The target was a transcription elongation factor from Pseudomonadota, or possibly one domain of it, with this sequence: MIDKSHLRETMLALTEAELAQAHESYERFLAEARLDRSETVEKGQQAQAESAAELAHAFDDLEHKAEAKIEALKSLDFGPKTEVEPGAAVRFGDRFIVIGVSTNEFTCQGHSFVGVSPSAPIYTAIEGKVAGETCEFRGREIHIQEVF

The starting binder was an antibody Fv: VH: EVQLQESGPSLVKPSQTLSLTCSVTGDSITSNVWSWIRKFPGNKLEYMGYIEYSGSTYYHPSLKSRISITRDTSKNQYYLQLNSVTTEDTATYYCARDDGEYWGQGTSVTVSS VL: DIVLTQSPATLSVTPGDSVSLSCRASQSIEIELHWYQQKSHESPRLLIKYTFIRESGIPSRFSGSGSGTDFTLSINSVETEDFGMYFCQQDNSDPLTFGGGTKLEIK

Here is the predicted structure of the unmutated complex.
Amino acid sequence: MIDKSHLRETMLALTEAELAQAHESYERFLAEARLDRSETVEKGQQAQAESAAELAHAFDDLEHKAEAKIEALKSLDFGPKTEVEPGAAVRFGDRFIVIGVSTNEFTCQGHSFVGVSPSAPIYTAIEGKVAGETCEFRGREIHIQEVF
Amino acid sequence: EVQLQESGPSLVKPSQTLSLTCSVTGDSITSNVWSWIRKFPGNKLEYMGYIEYSGSTYYHPSLKSRISITRDTSKNQYYLQLNSVTTEDTATYYCARDDGEYWGQGTSVTVSS
Amino acid sequence: DIVLTQSPATLSVTPGDSVSLSCRASQSIEIELHWYQQKSHESPRLLIKYTFIRESGIPSRFSGSGSGTDFTLSINSVETEDFGMYFCQQDNSDPLTFGGGTKLEIK
Repeated sequence: MIDKSHLRETMLALTEAELAQAHESYERFLAEARLDRSETVEKGQQAQAESAAELAHAFDDLEHKAEAKIEALKSLDFGPKTEVEPGAAVRFGDRFIVIGVSTNEFTCQGHSFVGVSPSAPIYTAIEGKVAGETCEFRGREIHIQEVF
Repeated sequence: EVQLQESGPSLVKPSQTLSLTCSVTGDSITSNVWSWIRKFPGNKLEYMGYIEYSGSTYYHPSLKSRISITRDTSKNQYYLQLNSVTTEDTATYYCARDDGEYWGQGTSVTVSS
Repeated sequence: DIVLTQSPATLSVTPGDSVSLSCRASQSIEIELHWYQQKSHESPRLLIKYTFIRESGIPSRFSGSGSGTDFTLSINSVETEDFGMYFCQQDNSDPLTFGGGTKLEIK
């Protein structure tokens, strides 16, 4: 039996780690983007600073995306579900997906999960379905074993 | 059992139209989604497009101006037409059920003057 | 367009070895990643759909994992019939695209 409050906590912890890593990378590349204050700047040093600024911007964007995921997870209803909707976990064989936010694959209570966003094509295919149903997307058959 | 078989020319001159036929047995072409995929020299695969059970089509954007996928439900066949071919269209062409489960054997097409 | 980069390009193994094939996407495709096998002189064959759902009739030694941008096809204890090309394919976004392939060959 999978405890959905533990599942939410695991997904929050993963996403908070993503946020922390993105922030650390942002700070590091932001520091590298600064030119020496009063010293002569060579063309190579300026090119390195410009590349670091581009990376800092990319990590700032990742930071904001992680913040949005955390907010979504906090507001999501993880209560028990009988049909596929945001907050539901869905089983396919020995693997699970959670509808809510995108995550890397993770283990919770001995089972493998992946978070997917409601914008993912797989969710569009299974939205509103219940355990035991078979549905199709682009001709591919999908059998839903559990929803909770 | 579902079987698909490509037929058509193996050699087409540049600027001409390539026309291929996929004959389907064991399944009705109005009850599934049917696609064309090609494999270039060097093993690169390209998804060209499909026709749905309703008759609606999808085409890869790079091919949209020159591709047409049609069907004849009375013959249980669907077709690829690729206009204005160049040597870069040389490939092995596959018809397939879009779920990826059934493919034809492939037909090699060379575009050469 | 979403670029799928497969690595290694060639993997030489002895039957009985366990191997992992990598597919990396240029942007997140969630779990919308499918794996095909193509043996010499044969048509492609769907192995795994949606990252980890094995197609009917595919041996359990094949398994898939990953999400987002990094995906793996694993073959536990390679058999002689497993040698050939392996392609990943995404349908998260149009146009649908394939990876460049990994050749699994006998050492």

Binder residues carry the label VH or VL and are numbered sequentially along each chain, not by an antibody numbering scheme. All structures and binding outcomes here were predicted by computation, and none was measured in an experiment.

The site on the target had a hydrophobic part and a charged part. Strand residues F92, I97, V114, V116, F137 and I142, with P121 and I122 from a helix, supplied the nonpolar surface, while E136, R138, R140 and E141 supplied charges beside it.

In the starting design, VL made most of the interface. VL I31, E32, Y50, F52 and I53 lay against the nonpolar surface, and framework residues VL G64, G66 and S67 formed hydrogen bonds around target R95, T103 and E105. On the charged side, VL D91 formed salt bridges with target R138 and R140, VH D98 paired with target R138, and VH D99 rested against target G139 and R140. Each variant was made from the best design so far and compared with it.

The first variant combined VH Y50D in CDR-H2 with VL I53D in CDR-L2, and predicted affinity stayed about the same. VH Y50 had only grazed target R138, and the aspartate found no lasting partner. VL I53 had packed against target F92, whereas VL D53 merely brushed target F92, G93 and E141. Elsewhere, VL Y50 gained packing with target F92, while the hydrogen bonds from VL E30 to target S117 and from VL K49 to the backbone of target E141 disappeared. These positions may have mattered little, or their effects may have cancelled. Neither substitution was kept.

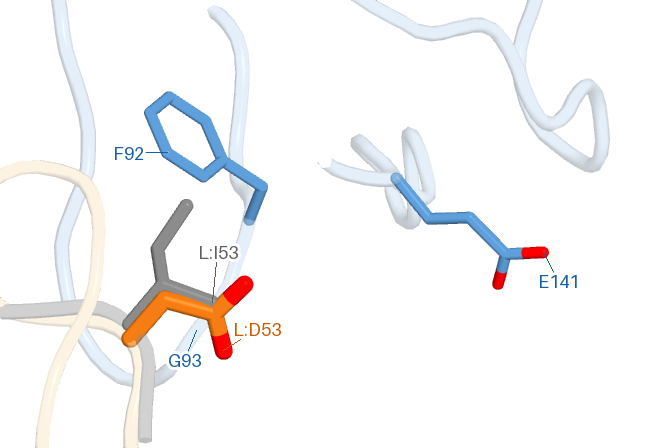
VL I53D is shown with the old side chain in gray, the new one in orange, and target F92, G93 and E141 in blue. Dashes in these pictures mark polar contacts in a single prediction; a bond that most other predictions lack is treated as absent in the text.

VH Y53R, in CDR-H2, increased predicted affinity. The tyrosine had made no stable contact with the target, but the arginine formed a salt bridge with target E136. Arginine carries a positive charge at the end of a long, flexible side chain, so the gain probably came from reaching a carboxylate that the tyrosine had left unused. This variant became the best design so far.

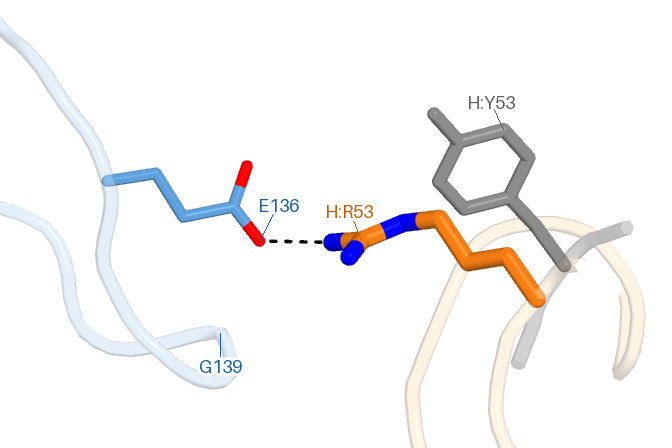
VH Y53R is shown with target E136 and G139.

With VL F52W, in CDR-L2, predicted affinity increased. In the model of the best design so far, the phenylalanine had packed only against target R95. The tryptophan covered target F92, R95, I97 and V114 and formed a hydrogen bond with the backbone of target F92. An indole offers a broader face than a phenyl ring, along with an NH donor, and both features plausibly suited a nonpolar patch with accessible backbone at its edge. VL W52 was carried forward alongside VH R53.

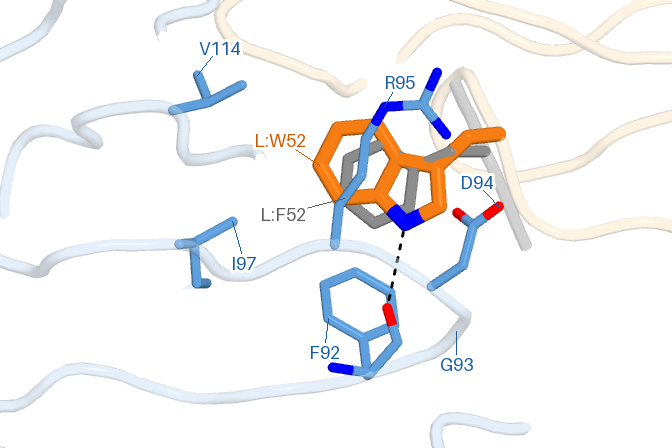
VL F52W is shown among target F92, G93, D94, R95, I97 and V114.

The substitution VL Y50V, also in CDR-L2, decreased predicted affinity. The tyrosine had stretched across target F92, I122, F137, R140 and I142, linking the two parts of the site. Valine only skimmed the hydrophobic members of that group and no longer reached target R140. VL E32 and VL D91 picked up packing with target F137, and VL D91 gained a salt bridge with target R138, but these did not make up the difference. Valine was apparently too short to fill the space, nonpolar though it was, and the tyrosine stayed.

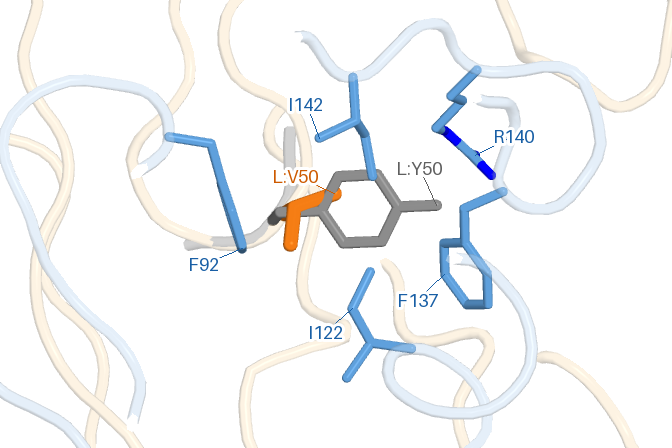
VL Y50V is shown with target F92, I122, F137, R140 and I142.

For VL I31L, in CDR-L1, predicted affinity decreased sharply. Isoleucine had nestled against target F92, V114 and I122. Leucine kept target V114 and reached target V116, but lost F92 and I122. The two side chains have the same atoms and differ in where they branch, so the result suggested that shape mattered here beyond size or hydrophobicity. The variant was discarded.

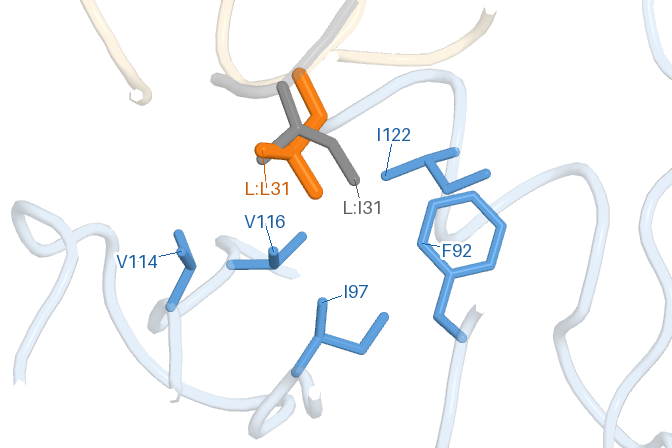
VL I31L is shown with target F92, I97, V114, V116 and I122.

At the same position, VL I31F decreased predicted affinity, though less than leucine had. The ring retained target F92 and I122 and added target I97 and V116, while giving up target V114. VL E32 also lost its packing against target P121, and VL K49 lost its hydrogen bond to the backbone of target E141. The larger side chain may have shifted the neighboring parts of the interface, at a cost that its new contacts could not repay. Isoleucine was retained.

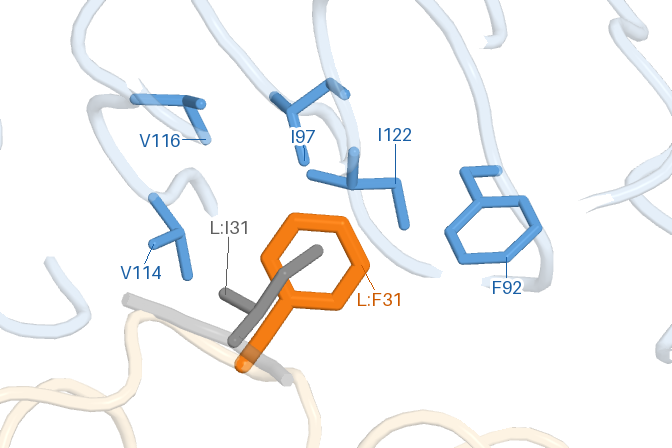
VL I31F is shown beside target F92, I97, V114, V116 and I122.

Pairing VH R53K with VL W52F led to a decrease in predicted affinity. Lysine preserved the positive charge but made only glancing contact with target E136, where arginine had formed a salt bridge. Phenylalanine still lay against target F92 and R95, but lost target I97 and V114 and the hydrogen bond to the target F92 backbone. VL E30 gained a hydrogen bond to target S117. The earlier comparison of phenylalanine with tryptophan implied that the reversion contributed to the decrease, but the effect of lysine could not be separated. Both substitutions were dropped.

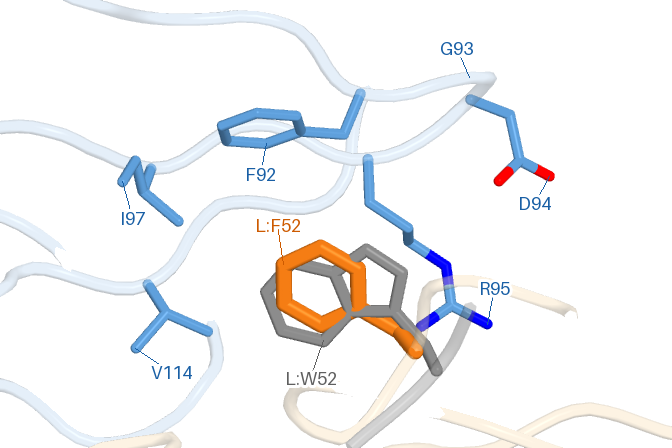
VL W52F is shown with target F92, G93, D94, R95, I97 and V114.

VL E32Y, in CDR-L1, produced a large decrease in predicted affinity. The glutamate had rested on target P121 and I122 and formed a hydrogen bond with the backbone of I122. With tyrosine, the binder could not be placed reliably on the target, so there were no new contacts to interpret. One possibility was that a rigid, bulky ring did not fit beside the target helix. The substitution was not kept.

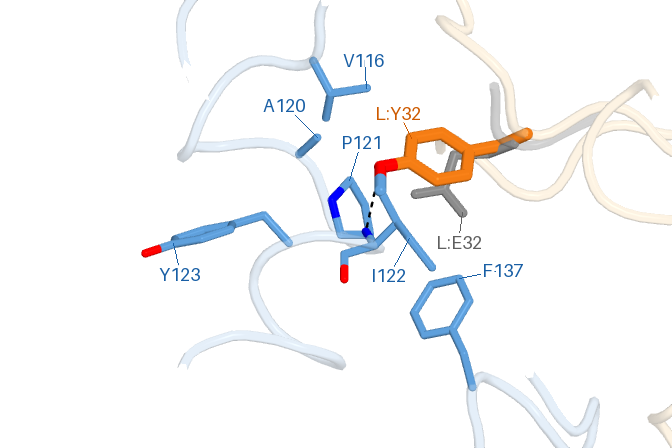
VL E32Y is shown with target V116, A120, P121, I122, Y123 and F137.

When VH V33I was introduced in CDR-H1, predicted affinity increased. Valine had had no consistent contact with the target, whereas isoleucine packed against target R138. Arginine has a hydrocarbon stem as well as a charged tip, and an extra carbon may have been enough to bring the binder's side chain against it. VH I33 joined VH R53 and VL W52 in the best design so far.

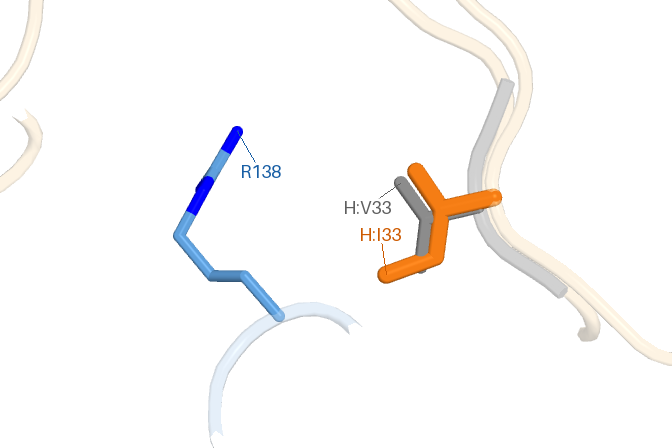
VH V33I is shown next to target R138.

The next variant carried VL I31R, and predicted affinity decreased steeply. Isoleucine had packed against target F92, V114 and I122, while the arginine variant yielded no trustworthy model of the complex. A long, charged side chain would be expected to fare poorly among these nonpolar residues, because it would have to shed water without gaining a countercharge. VL I31 remained.

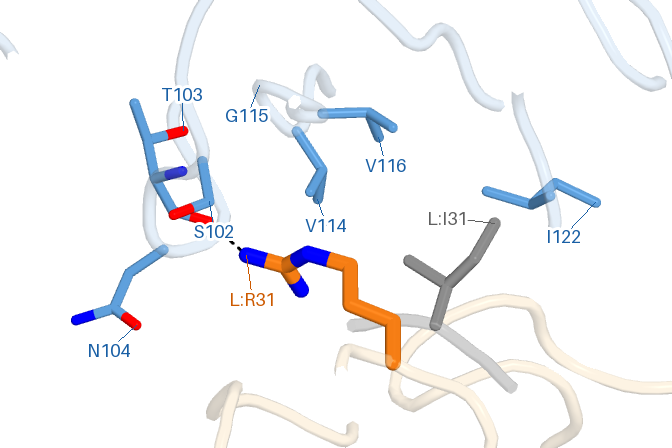
VL I31R is shown with target S102, T103, N104, V114, G115, V116 and I122.

VH I29V, in CDR-H1, left predicted affinity essentially unchanged. Neither side chain made a persistent contact with the target, and trimming a carbon away from the interface presumably did little to the binding surface. The best design so far kept its isoleucine.

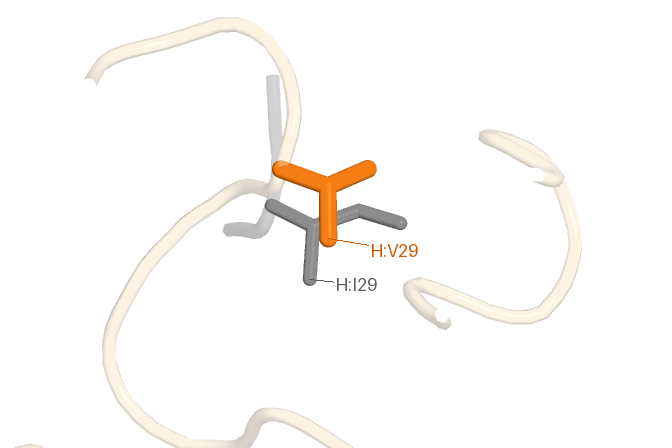
VH I29V is shown with no target residue near enough to be drawn.

After the framework substitution VL K49H, predicted affinity was about the same. Lysine had formed a hydrogen bond with the backbone of target E141, whereas histidine only brushed target R140 and E141. That bond seemed to contribute little, as often happens when water can stand in for a polar partner. The variant was not carried forward.

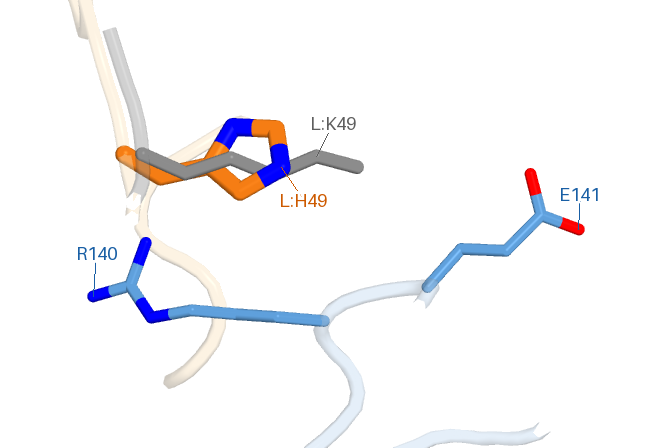
VL K49H is shown with target R140 and E141.

Together, VH E52D in CDR-H2 and VL E32T in CDR-L1 increased predicted affinity. Neither acidic residue at VH 52 engaged the target steadily. At VL 32, threonine kept the packing against target I122 and added target F137, while giving up target P121 and the hydrogen bond to the I122 backbone. A compact, uncharged side chain may have suited these nonpolar neighbors better than charged glutamate or bulky tyrosine.

Contacts also shifted elsewhere. VL Y50 gained packing with target F137 and a hydrogen bond to the backbone of target R140, and VL K49 came to lie against R140. Meanwhile, VH I33, Y47 and Y50 lost their contacts with target R138. Because neither substitution was tried alone, the increase could be credited only to the pair, and both were kept.

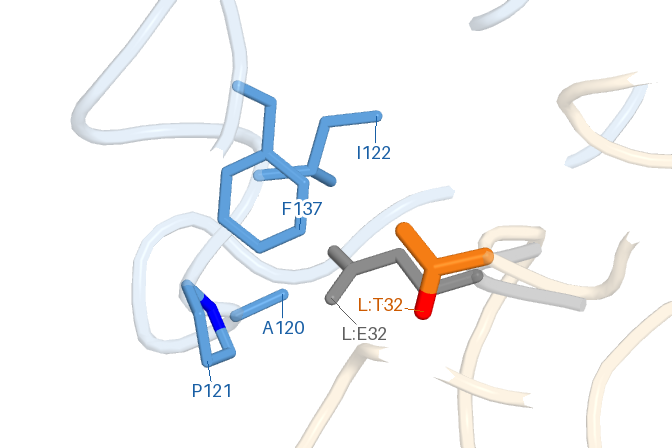
VL E32T is shown with target A120, P121, I122 and F137.

With VH D99G, in CDR-H3, predicted affinity showed no clear change. Aspartate had packed against target R140 and formed a hydrogen bond to it through its own backbone. Glycine lost the packing but preserved the bond, which needed no side chain. VL Y36 gained a hydrogen bond to target R140, and VL Y50 gained another to the backbone of target F137, perhaps offsetting the loss. The aspartate stayed.

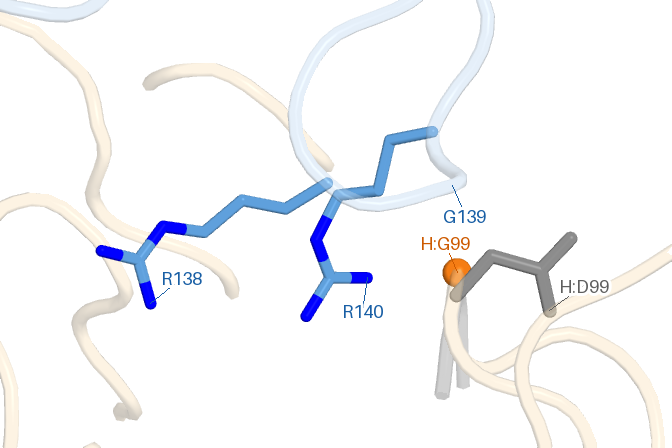
VH D99G is shown with target R138, G139 and R140.

A variant combining VH G100K in CDR-H3 with VL I31M decreased predicted affinity. Glycine had scarcely touched target R140, and lysine placed a positive charge close to that positive side chain. Methionine retained target F92 and I122 but exchanged target V114 for I97. VL K49 lost its contacts with target R140 and E141, although VL Y36 gained a hydrogen bond to R140. Charge repulsion and a poorer hydrophobic fit were both plausible causes, and this variant could not distinguish them. Neither substitution was adopted.

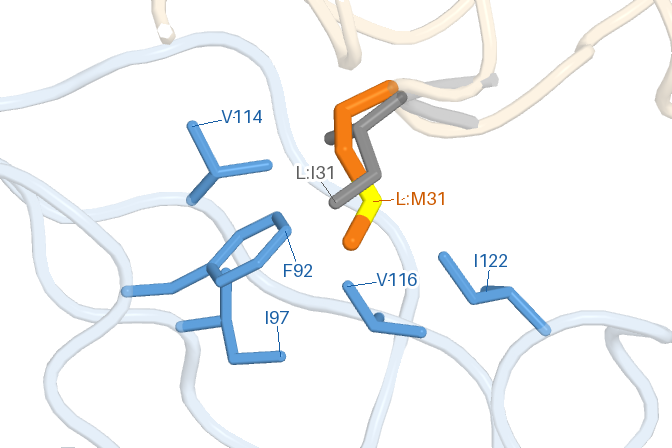
VL I31M is shown with target F92, I97, V114, V116 and I122.

The best design overall carried VH V33I, E52D and Y53R with VL E32T and F52W. Its predicted affinity was far higher than that of the starting design, and its interface was modelled with confidence.

Its sequence was: VH: EVQLQESGPSLVKPSQTLSLTCSVTGDSITSNIWSWIRKFPGNKLEYMGYIDRSGSTYYHPSLKSRISITRDTSKNQYYLQLNSVTTEDTATYYCARDDGEYWGQGTSVTVSS VL: DIVLTQSPATLSVTPGDSVSLSCRASQSIEITLHWYQQKSHESPRLLIKYTWIRESGIPSRFSGSGSGTDFTLSINSVETEDFGMYFCQQDNSDPLTFGGGTKLEIK

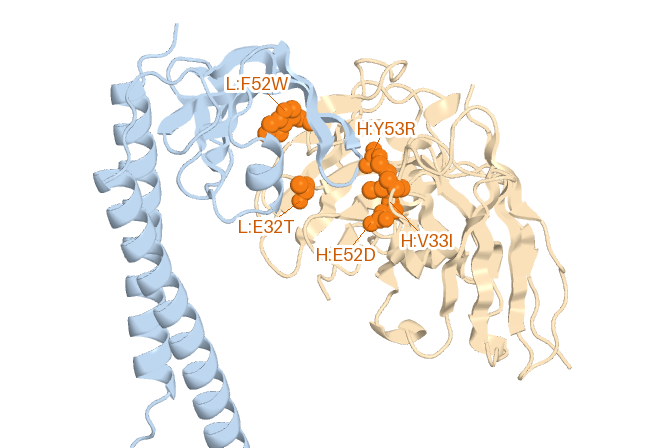
The whole final complex is shown with the target in pale blue, the binder in pale orange, and the side chains that differ from the start as orange spheres.

Against this target, the predictions favored closely fitted VL side chains over the hydrophobic surface. VL 31 did best with isoleucine, the only residue tried there that was seen to hold target F92, V114 and I122 together. VL 50 favored a tyrosine long enough to span from target F92 to R140, and VL 52 favored a tryptophan that combined broad packing with a hydrogen bond to the target backbone. A compact threonine at VL 32 was favored in combination with VH D52.

On the charged side, the predictions favored arginine at VH 53, opposite target E136. Isoleucine at VH 33 also helped, although its contact with target R138 did not persist. In the final model, acidic VL D91 and D94 paired with target R140 and R138 respectively, but neither position was varied. VH 29, VH 99 and VL 49 tolerated the replacements tried. The predictions argued against reshaping or charging VL 31, shortening VL 50 and placing a bulky ring at VL 32, and, less certainly, against adding a positive charge beside target R140.